# Reading a binder interface on the lipoprotein GfcB

A phenylalanine lay on a strand of the target, among other aromatic side chains and close to a spread of acidic ones. It belonged to GfcB (YjbF), a group 4 capsule polysaccharide lipoprotein from Roseobacteraceae, shown here as a sequence that may be a single domain. The binder was a 73-residue miniprotein.

Target sequence: MTGFSKFLTFGLTAAMTLSTAHAGAPQCPTRDALERGRSAYVAYPDGSVVALRLLGDGKVQETTRFDDHVGEFRMVSLGGVFIADEVDLSGERVEESSRITTSYPADLAKRLPLRPEQEFTLVAENSFADGTPPEQELVEVRTGDESEIEIAGCRFRAFPVLLTYRWGDDHFTSMMTHLPGLGLSLELARVDPAAEPEPFAPVLFSLERP

Starting binder: MRRKRSIEEAEEILKEFEKKLIHPSDPEDLFEYYRQLKKKLFSVPITFRIAFRIFRYMRKIFRRGMERFEEKK

A model of the two together, with the target as the first chain:
């Protein structure tokens, strides 16, 4: 009873500690796992799930699936921020006529990877696979200060990236949160020019598919 | 009554805009309708990537509609 009981007690305590340590512990995305070809998954309160994969050369593939909805799309960004290619998916099939390709000035490469406290404007051009005429697009970029944040139980260094897209008198503004350690960006808040930003935090951010 | 999910609401905004393209009255009417639907899209709690993709389509449809008015001149 003496030594044997003490070993069983410690073993049970260690096993209980291991058990409590982790049903539900997040498999937080790491740069190393992403560079090995694993995907990070982000799930949002709207039921969407985004699979993020590093393609090399600072490119990030983002595949968005809706829960019980028909309709998937894929984007490829430069530096995890600047959408360069986007297309609709139907299951595994690419809907080629839905493709929009965005060309950026060559000097964008000098600004990547993005850093905190920058401000610049890009003149980009959208090309449409369905024959719609090309469209010029201004992208006004402002990056904020780096800080540590928590995303669904995982800690990262991050900074905000404010993007304003302009087409003549029309515009669209978004805020991305850039994670320089991973080389990708997420949306954590919805920006409305007429109101304060509304949090839109992911419910999951993990190497494990939900 | 079933509550609509944010994604369904955003997709309905796009579908409503496509319908208007079939029967525009004049360029100011089309622009006003576009502006109203854009405002509705900004109020839907969806991610930027989803809103951006939908907005790309709305812009494309808007440009096509305006081009038709220019061709009629």
């Amino acid at each position: 009873m003496t030594g044997f009981s003490k070993f069983l007690t410690f073993g049970l305590t260690a096993a209980m500690t291991l058990s409590t340590a982790h049903a539900g512990a997040p498999q937080c995305p790491t740069r190393d796992a992403l560079e090995r070809g694993r995907s990070a998954y982000v799930a949002y309160p709207d039921g969407s799930v985004v699979a993020l994969r590093l393609l090399g050369d600072g490119k990030v593939q983002e595949t968005t699936r809706f829960d019980d909805h028909v309709g998937e799309f894929r984007m490829v960004s430069l530096g995890g921020v600047f959408i360069a290619d986007e297309v609709d998916l139907s299951g595994e099939r690419v809907e080629e006529s839905s493709r929009i390709t965005t060309s950026y000035p060559a000097d964008l490469a000098k600004r990547l990877p993005l850093r905190p406290e920058q401000e610049f404007t890009l003149v980009a051009e959208n090309s449409f696979a369905d024959g719609t005429p090309p469209e010029q697009e201004l992208v006004e970029v402002r990056t904020g200060d780096e800080s540590e944040i928590e995303i669904a139980g995982c800690r990262f260094r991050a900074f905000p990236v404010l993007l304003t897209y302009r087409w003549g008198d029309d515009h669209f503004t978004s805020m991305m949160t850039h994670l320089p350690g991973l080389g990708l960006s997420l949306e954590l808040a919805r920006v409305d020019p007429a109101a304060e930003p509304e949090p839109f935090a992911p419910v999951l951010f993990s190497l494990e598919r939900p | 009554m079933r509550r609509k999910r944010s994604i369904e609401e955003a997709e309905e905004i796009l579908k409503e805009f496509e319908k208007k393209l079939i029967h525009p009255s004049d360029p100011e009417d089309l622009f006003e309708y576009y502006r109203q639907l854009k405002k509705k899209l900004f109020s839907v709690p969806i991610t930027f990537r989803i809103a951006f993709r939908i907005f790309r389509y709305m812009r494309k449809i808007f440009r096509r509609g305006m081009e038709r008015f220019e061709e009629k001149k």

All structures, and every verdict on whether a mutation helped, hurt or preserved binding, came from computation rather than measurement. A script chose the mutations, and each candidate was built on and compared with the best binder so far, called the parent.

That phenylalanine was the target's Phe172. The binder's third helix lay across it and the neighbouring strands, with the second helix alongside.

## The third helix and the target's strands

Candidate 1 changed the binder's Arg49 to Ala, which basically pushed predicted binding neither up nor down. The arginine had formed a salt bridge with the target's Glu62 and rested against Met75 and Ile83, whereas alanine touched only Phe73. A salt bridge must repay the cost of stripping water from its charges, so this one may have brought little net gain. The parent stayed.

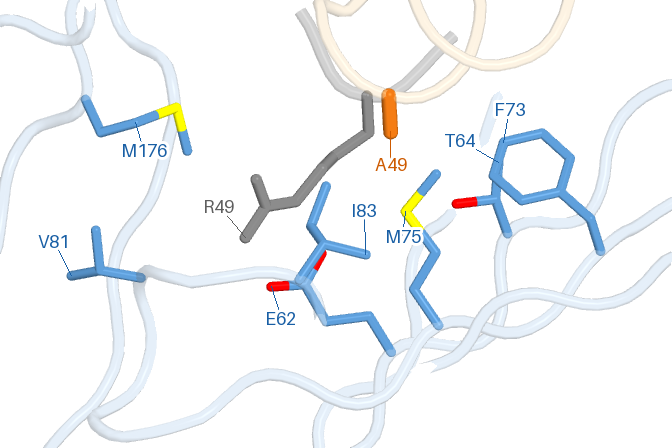
Arg49 to Ala near the target's Glu62, Phe73, Met75 and Ile83, with the old side chain gray, the new one orange and target residues blue. These views use one predicted model apiece and draw its polar contacts as dashes; the discussion ignores those that don't recur across predictions.

Candidate 2 combined Arg2 to Gly, Phe55 to Tyr and Arg56 to Lys, which made modelled binding no different. Position 2 had no lasting target contact in either form. Tyr55 kept the ring contacts with the target's Trp167 and Phe172 and added a hydrogen bond to Asp170. Lys56 still paired with the target's Glu86 and Glu137 but lost arginine's hydrogen bonds to Thr102 and Asn126. Gain and loss may have cancelled, and nothing was carried forward.

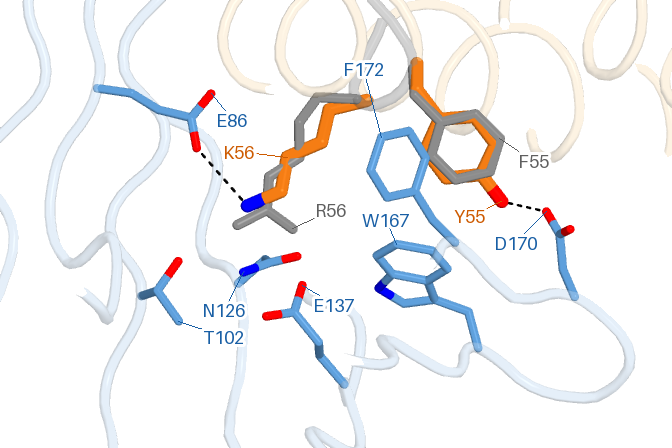
Arg56 to Lys and Phe55 to Tyr, with the target's Glu86, Glu137, Trp167, Asp170 and Phe172.

For candidate 3, with Glu8 to Lys, Phe55 to His and Arg56 to Lys, predicted binding remained about level with the parent. Position 8 made no steady contact either way, and the smaller ring of His55 still met the target's Trp167 and Phe172. Lys56 held the target's Glu86 and Asn126 but let go of Glu137, Ile100 and Thr102. Arginine's wider network thus seemed dispensable in this setting. The parent was kept.

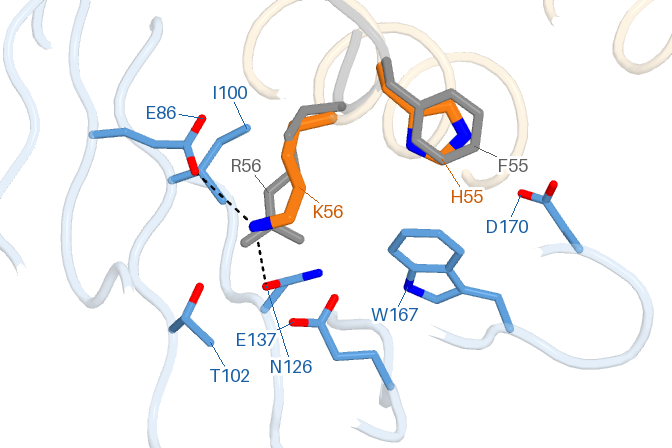
Arg56 to Lys and Phe55 to His, with the target's Glu86, Asn126, Glu137 and Trp167.

Given Phe48 to Met, in candidate 4, the binder was expected to bind the target better. This residue sat at the start of the third helix. Methionine kept the contacts with the target's Phe172, Ser174 and Glu187, including a backbone hydrogen bond to Glu187, and exchanged Tyr165 and Met176 for Arg190. Nearby, the binder's Phe42 and Thr47 gained backbone hydrogen bonds to the target's Arg190 and Asp46, respectively. A flexible side chain probably let this end of the helix settle more closely than a rigid ring did. This candidate became the parent.

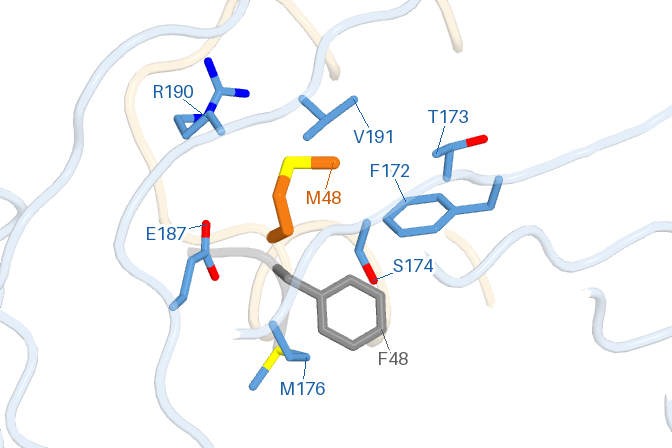
Phe48 to Met among the target's Phe172, Ser174, Met176, Glu187 and Arg190.

## The acidic rim

When it came to candidate 5, with Tyr34 to Asp, Pro45 to Asp and Lys60 to Ala, predicted binding got worse. The binder's Tyr34, on the second helix, had hydrogen-bonded to the target's Asp170, and its replacement set like charges side by side. Ala60 still touched the target's Phe128 but lost Thr132 and the salt bridge to Asp130. Asp45, in a loop, did gain a salt bridge to the target's Arg190. The poorer charge match along the rim plausibly outweighed that gain, though no mutation could be blamed alone. All were dropped.

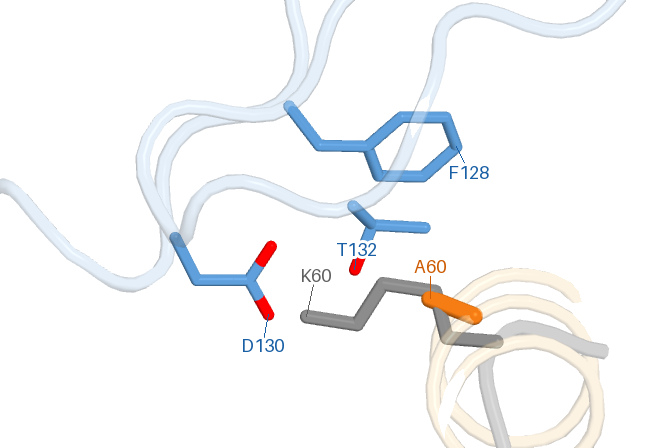
Lys60 to Ala beside the target's Phe128, Asp130 and Thr132.

Candidate 6 brought Lys38 to Arg, Leu41 to Asn and Lys60 to Asp, and the consequence was far worse predicted binding. The complex could not be modelled with confidence, so its contacts were unknown. In the parent, Lys38 had engaged the target's Asp170 and the backbone of His171, Leu41 had only grazed Arg190, and Lys60 had paired with Asp130. An aspartate at 60 might have repelled Asp130, and losing the leucine might have loosened the second helix, but both ideas were conjecture. The parent stayed.

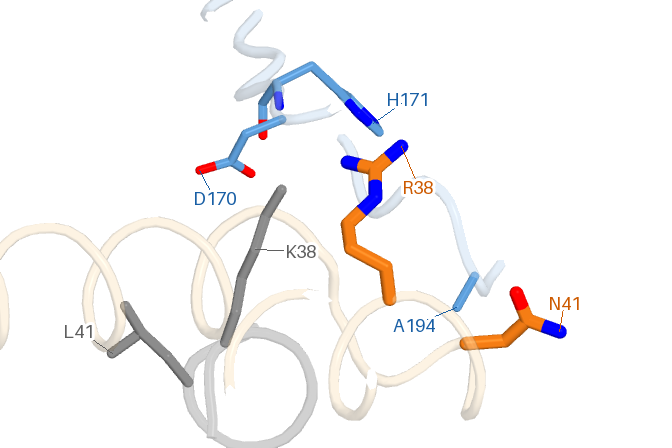
Lys38 to Arg and Leu41 to Asn, laid onto the parent's pose, with the target's Asp170, His171 and Ala194.

## The binder's loops and the start of the third helix

Candidate 7 changed Pro24 to Met, which pushed predicted binding upward. Neither residue, in a binder loop away from the interface, made steady contact with the target. Elsewhere, the binder's Tyr57 came to rest against the target's Asp88, and its Arg5 stopped leaning on Asp68. These small shifts did not explain the gain. Met24 was carried forward in the new parent.

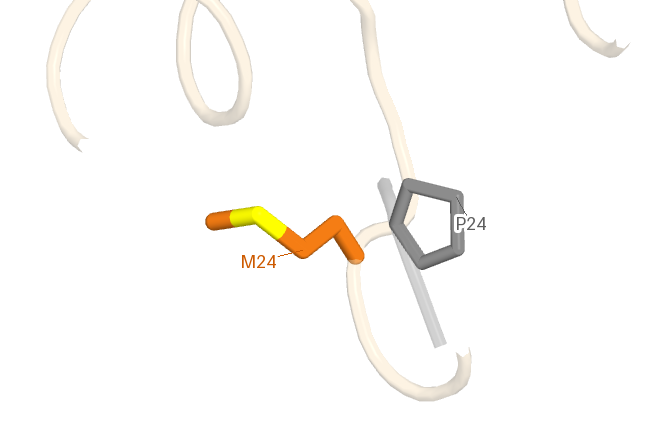
Pro24 to Met, with no target residue close enough to be drawn.

Lys4 to Thr, in candidate 8, left modelled binding much the same. Lysine had no regular partner, while threonine touched the target's Asp46 and hydrogen-bonded to its backbone. The binder's Arg3 reached the target's Phe66, but Arg5 lost its salt bridge to Asp68. The amino-terminal loop seemed merely to trade contacts, and the mutation was not kept.

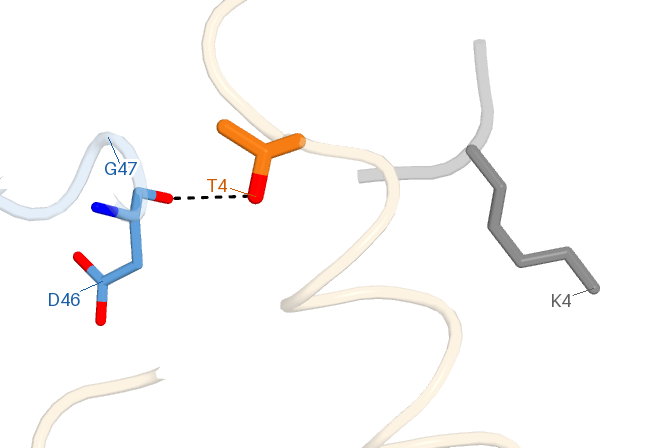
Lys4 to Thr near the target's Asp46 and Gly47, with the old binder laid onto the new pose.

For candidate 9, Ile50 to Leu, predicted binding deteriorated relative to the parent. Isoleucine, early in the third helix, had nestled against the target's Phe66 and Phe73, but leucine reached only Phe73. The two residues are isomers that branch at different carbons, so shape probably mattered here beyond greasiness alone. Ile50 stayed.

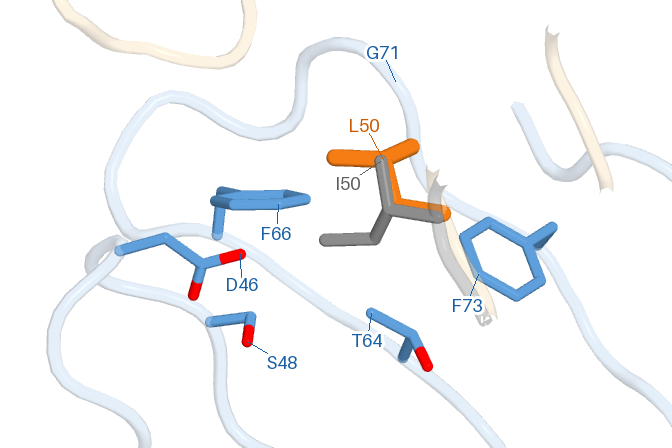
Ile50 to Leu beside the target's Phe66 and Phe73.

With Val44 to Leu, candidate 10 was expected to bind no differently. This binder loop residue hydrogen-bonded to the target's Arg190 through its backbone both before and after. A main-chain contact can survive a change of side chain, which likely explained the tolerance. The parent was unchanged.

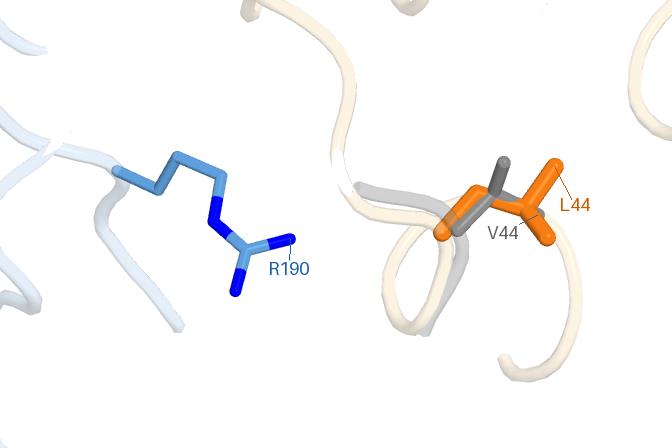
Val44 to Leu next to the target's Arg190.

As for candidate 11, with Val44 to Ala, Pro45 to Ile and Arg49 to Gln, predicted binding got far worse. Ala44 kept the backbone bond to the target's Arg190, and Ile45, like the proline, only brushed the target. Gln49 reduced the salt bridge with the target's Glu62 to a hydrogen bond and lost Ile83 and Met176. Since alanine at 49 had been tolerated earlier, the missing charge was an unconvincing sole cause. Removing proline and trimming valine may have loosened the loop, but the contacts did not account for so large a drop. The candidate was discarded.

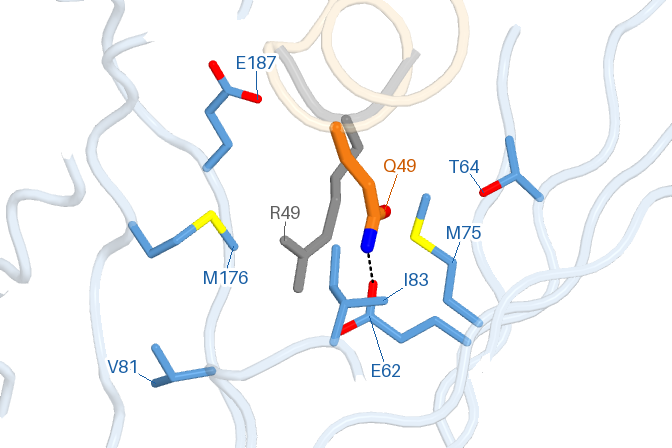
Arg49 to Gln among the target's Glu62, Ile83, Met176 and Glu187.

## Around Phe172, Trp167 and Asp170

Candidate 12 carried Phe42 to Met, and predicted binding held. At the end of the second helix, methionine lay against the target's Phe172 and kept the backbone hydrogen bond to Arg190, just as phenylalanine had. A sizeable nonpolar side chain apparently sufficed, aromatic or not. The parent retained Phe42.

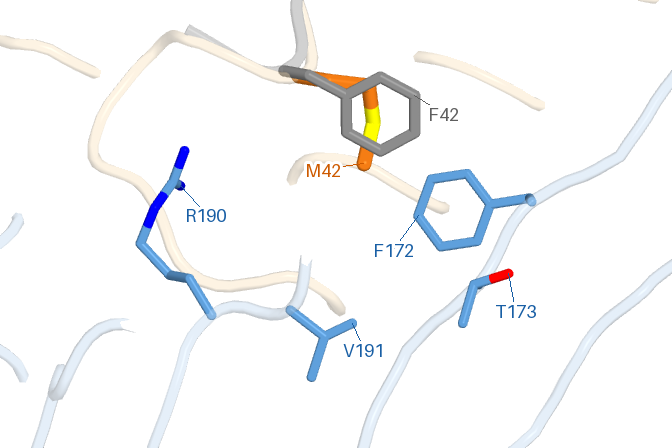
Phe42 to Met beside the target's Phe172 and Arg190.

In candidate 13, Phe52 to Leu, Phe55 to Tyr and Arg56 to Lys together pushed predicted binding upward. Leu52 gave up the target's Ile83, kept Tyr165 and Phe172, and gained Trp167. Tyr55 stayed against Trp167 and Phe172 while hydrogen-bonding to the target's Asp170 and the backbone of His171. Lys56 retained only the target's Glu86 and Ile100.

The same mutations at 55 and 56 had brought no gain in candidate 2. Perhaps the smaller Leu52 let the helix seat so that the tyrosine hydroxyl was better used, but the parent had also changed since then, so the credit belonged to the combination. All three mutations entered the new parent.

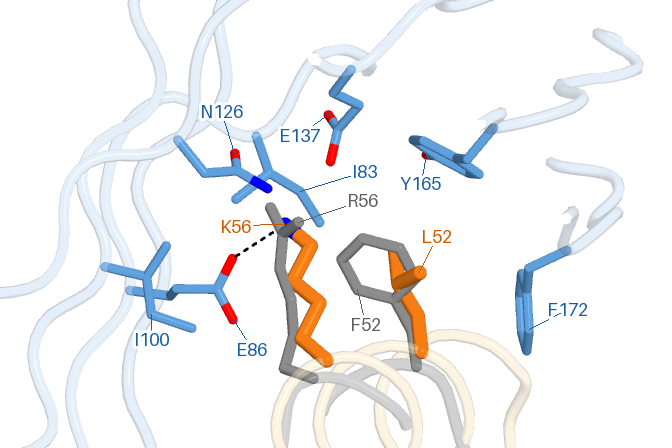
Arg56 to Lys and Phe52 to Leu, with the target's Ile83, Glu86, Ile100, Tyr165 and Phe172.

Candidate 14 combined Leu52 to Phe, Tyr55 to His and Met58 to Ile, which made modelled binding far weaker. Phe52 regained the target's Ile83. His55 still touched the target's Trp167 and Phe172 but lost the hydrogen bonds to Asp170 and His171. Position 58 had no steady target contact, although a beta-branched isoleucine can strain a helix. Phe52 with His55 had been harmless in candidate 3, so the loss may have reflected the undoing of the newer Leu52 and Tyr55 arrangement, an effect of Ile58, or both. The parent stayed.

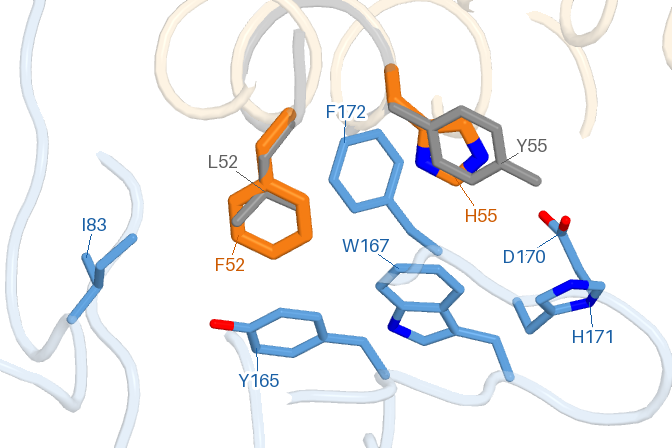
Leu52 to Phe and Tyr55 to His, with the target's Ile83, Trp167, Asp170, His171 and Phe172.

For candidate 15, Arg59 to Lys, predicted binding fell below that of the parent. Arginine, further along the third helix, had bridged the target's Glu135 and Asp170 while lying against Trp167. Lysine kept Glu135 and Trp167 but lost Asp170. The broad guanidinium group could probably span the two acids where a single ammonium group could not. Arg59 was retained.

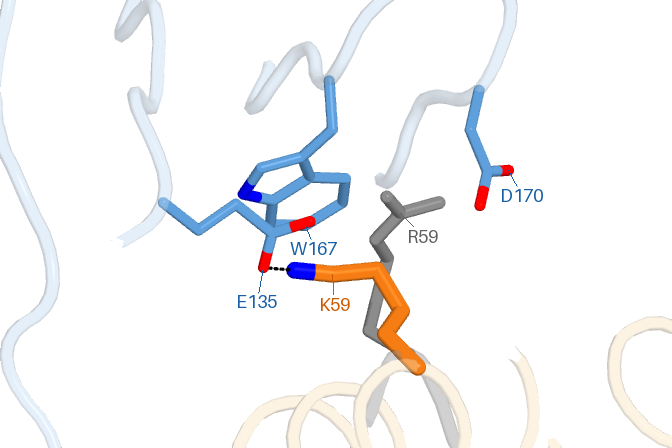
Arg59 to Lys with the target's Glu135, Trp167 and Asp170.

Given Arg5 to Lys, Glu32 to Lys and Tyr55 to Asp, candidate 16 was expected to bind worse. Lys5 lost the target's Phe66 and the salt bridge to Asp68, while position 32 stayed clear of the target. Asp55 touched only the target's Trp167, abandoning Phe172, Asp170 and His171, and the binder's Arg59 switched from Asp170 to Glu137. A small acid seemed ill suited to an aromatic patch bordered by another acid, though its effect was not isolated. None of these mutations was kept.

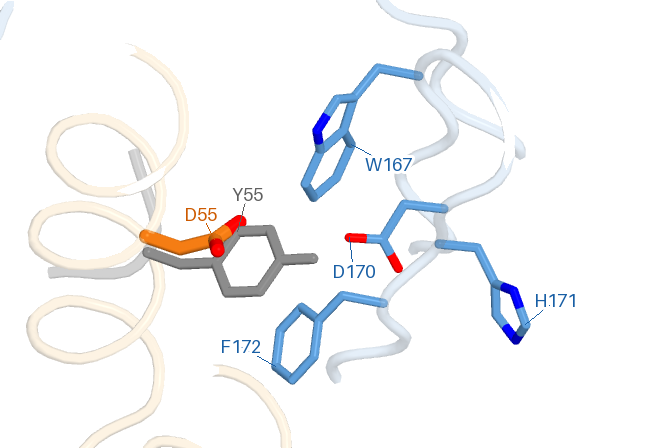
Tyr55 to Asp near the target's Trp167, Asp170, His171 and Phe172.

When candidate 17 returned to Phe42 to Met, now on the newer parent, predicted binding stayed where it was. Methionine again preserved the contact with the target's Phe172 and the backbone bond to Arg190, suggesting that the tolerance had survived the changes at 52, 55 and 56. The parent was kept.

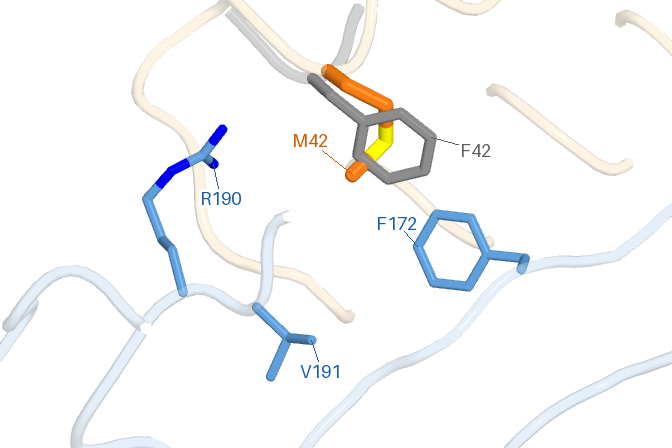
Phe42 to Met with the target's Phe172, Arg190 and Val191.

## The whole interface

The best design was candidate 13, carrying Pro24 to Met, Phe48 to Met, Phe52 to Leu, Phe55 to Tyr and Arg56 to Lys. It was predicted to bind far better than the starting binder, and its interface was modelled with confidence.

Final binder: MRRKRSIEEAEEILKEFEKKLIHMSDPEDLFEYYRQLKKKLFSVPITMRIALRIYKYMRKIFRRGMERFEEKK

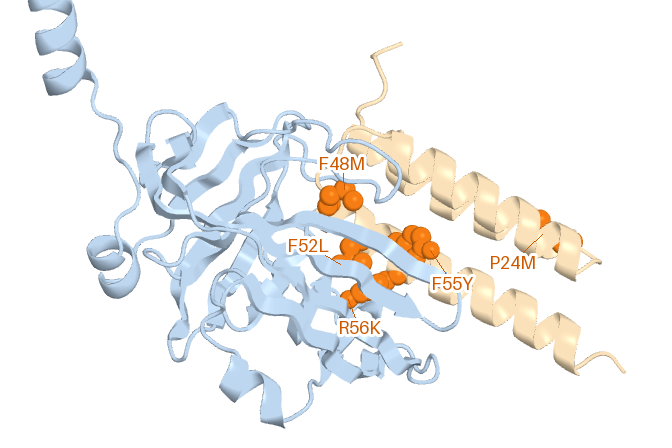
The final complex, with the target pale blue, the binder pale orange and the side chains that differ from the start as orange spheres.

The predictions favored a well-fitted nonpolar face over the target's Phe172, Tyr165 and Trp167. On the binder, that meant flexible Met at 48, Phe or Met at 42, and, as a combination, Leu52 and Tyr55 with Lys56, the tyrosine reaching the target's Asp170 and His171. Against the target's Phe66 and Phe73, Ile was preferred at 50. Met24 was also favored, for no reason evident at the interface.

Around that face, the predictions favored positive charge opposite the target's acids, most clearly the binder's Arg59 between Glu135 and Asp170. The binder's Lys38, Lys56 and Lys60 paired with the target's Asp170, Glu86 and Asp130, respectively, while Arg53, never varied, met Glu86 and Asp88. The changes to avoid were Leu at 50, Lys at 59 and, on the weaker evidence of combined mutations, acids at 34, 55 or 60 and a joint reworking of 44, 45 and 49.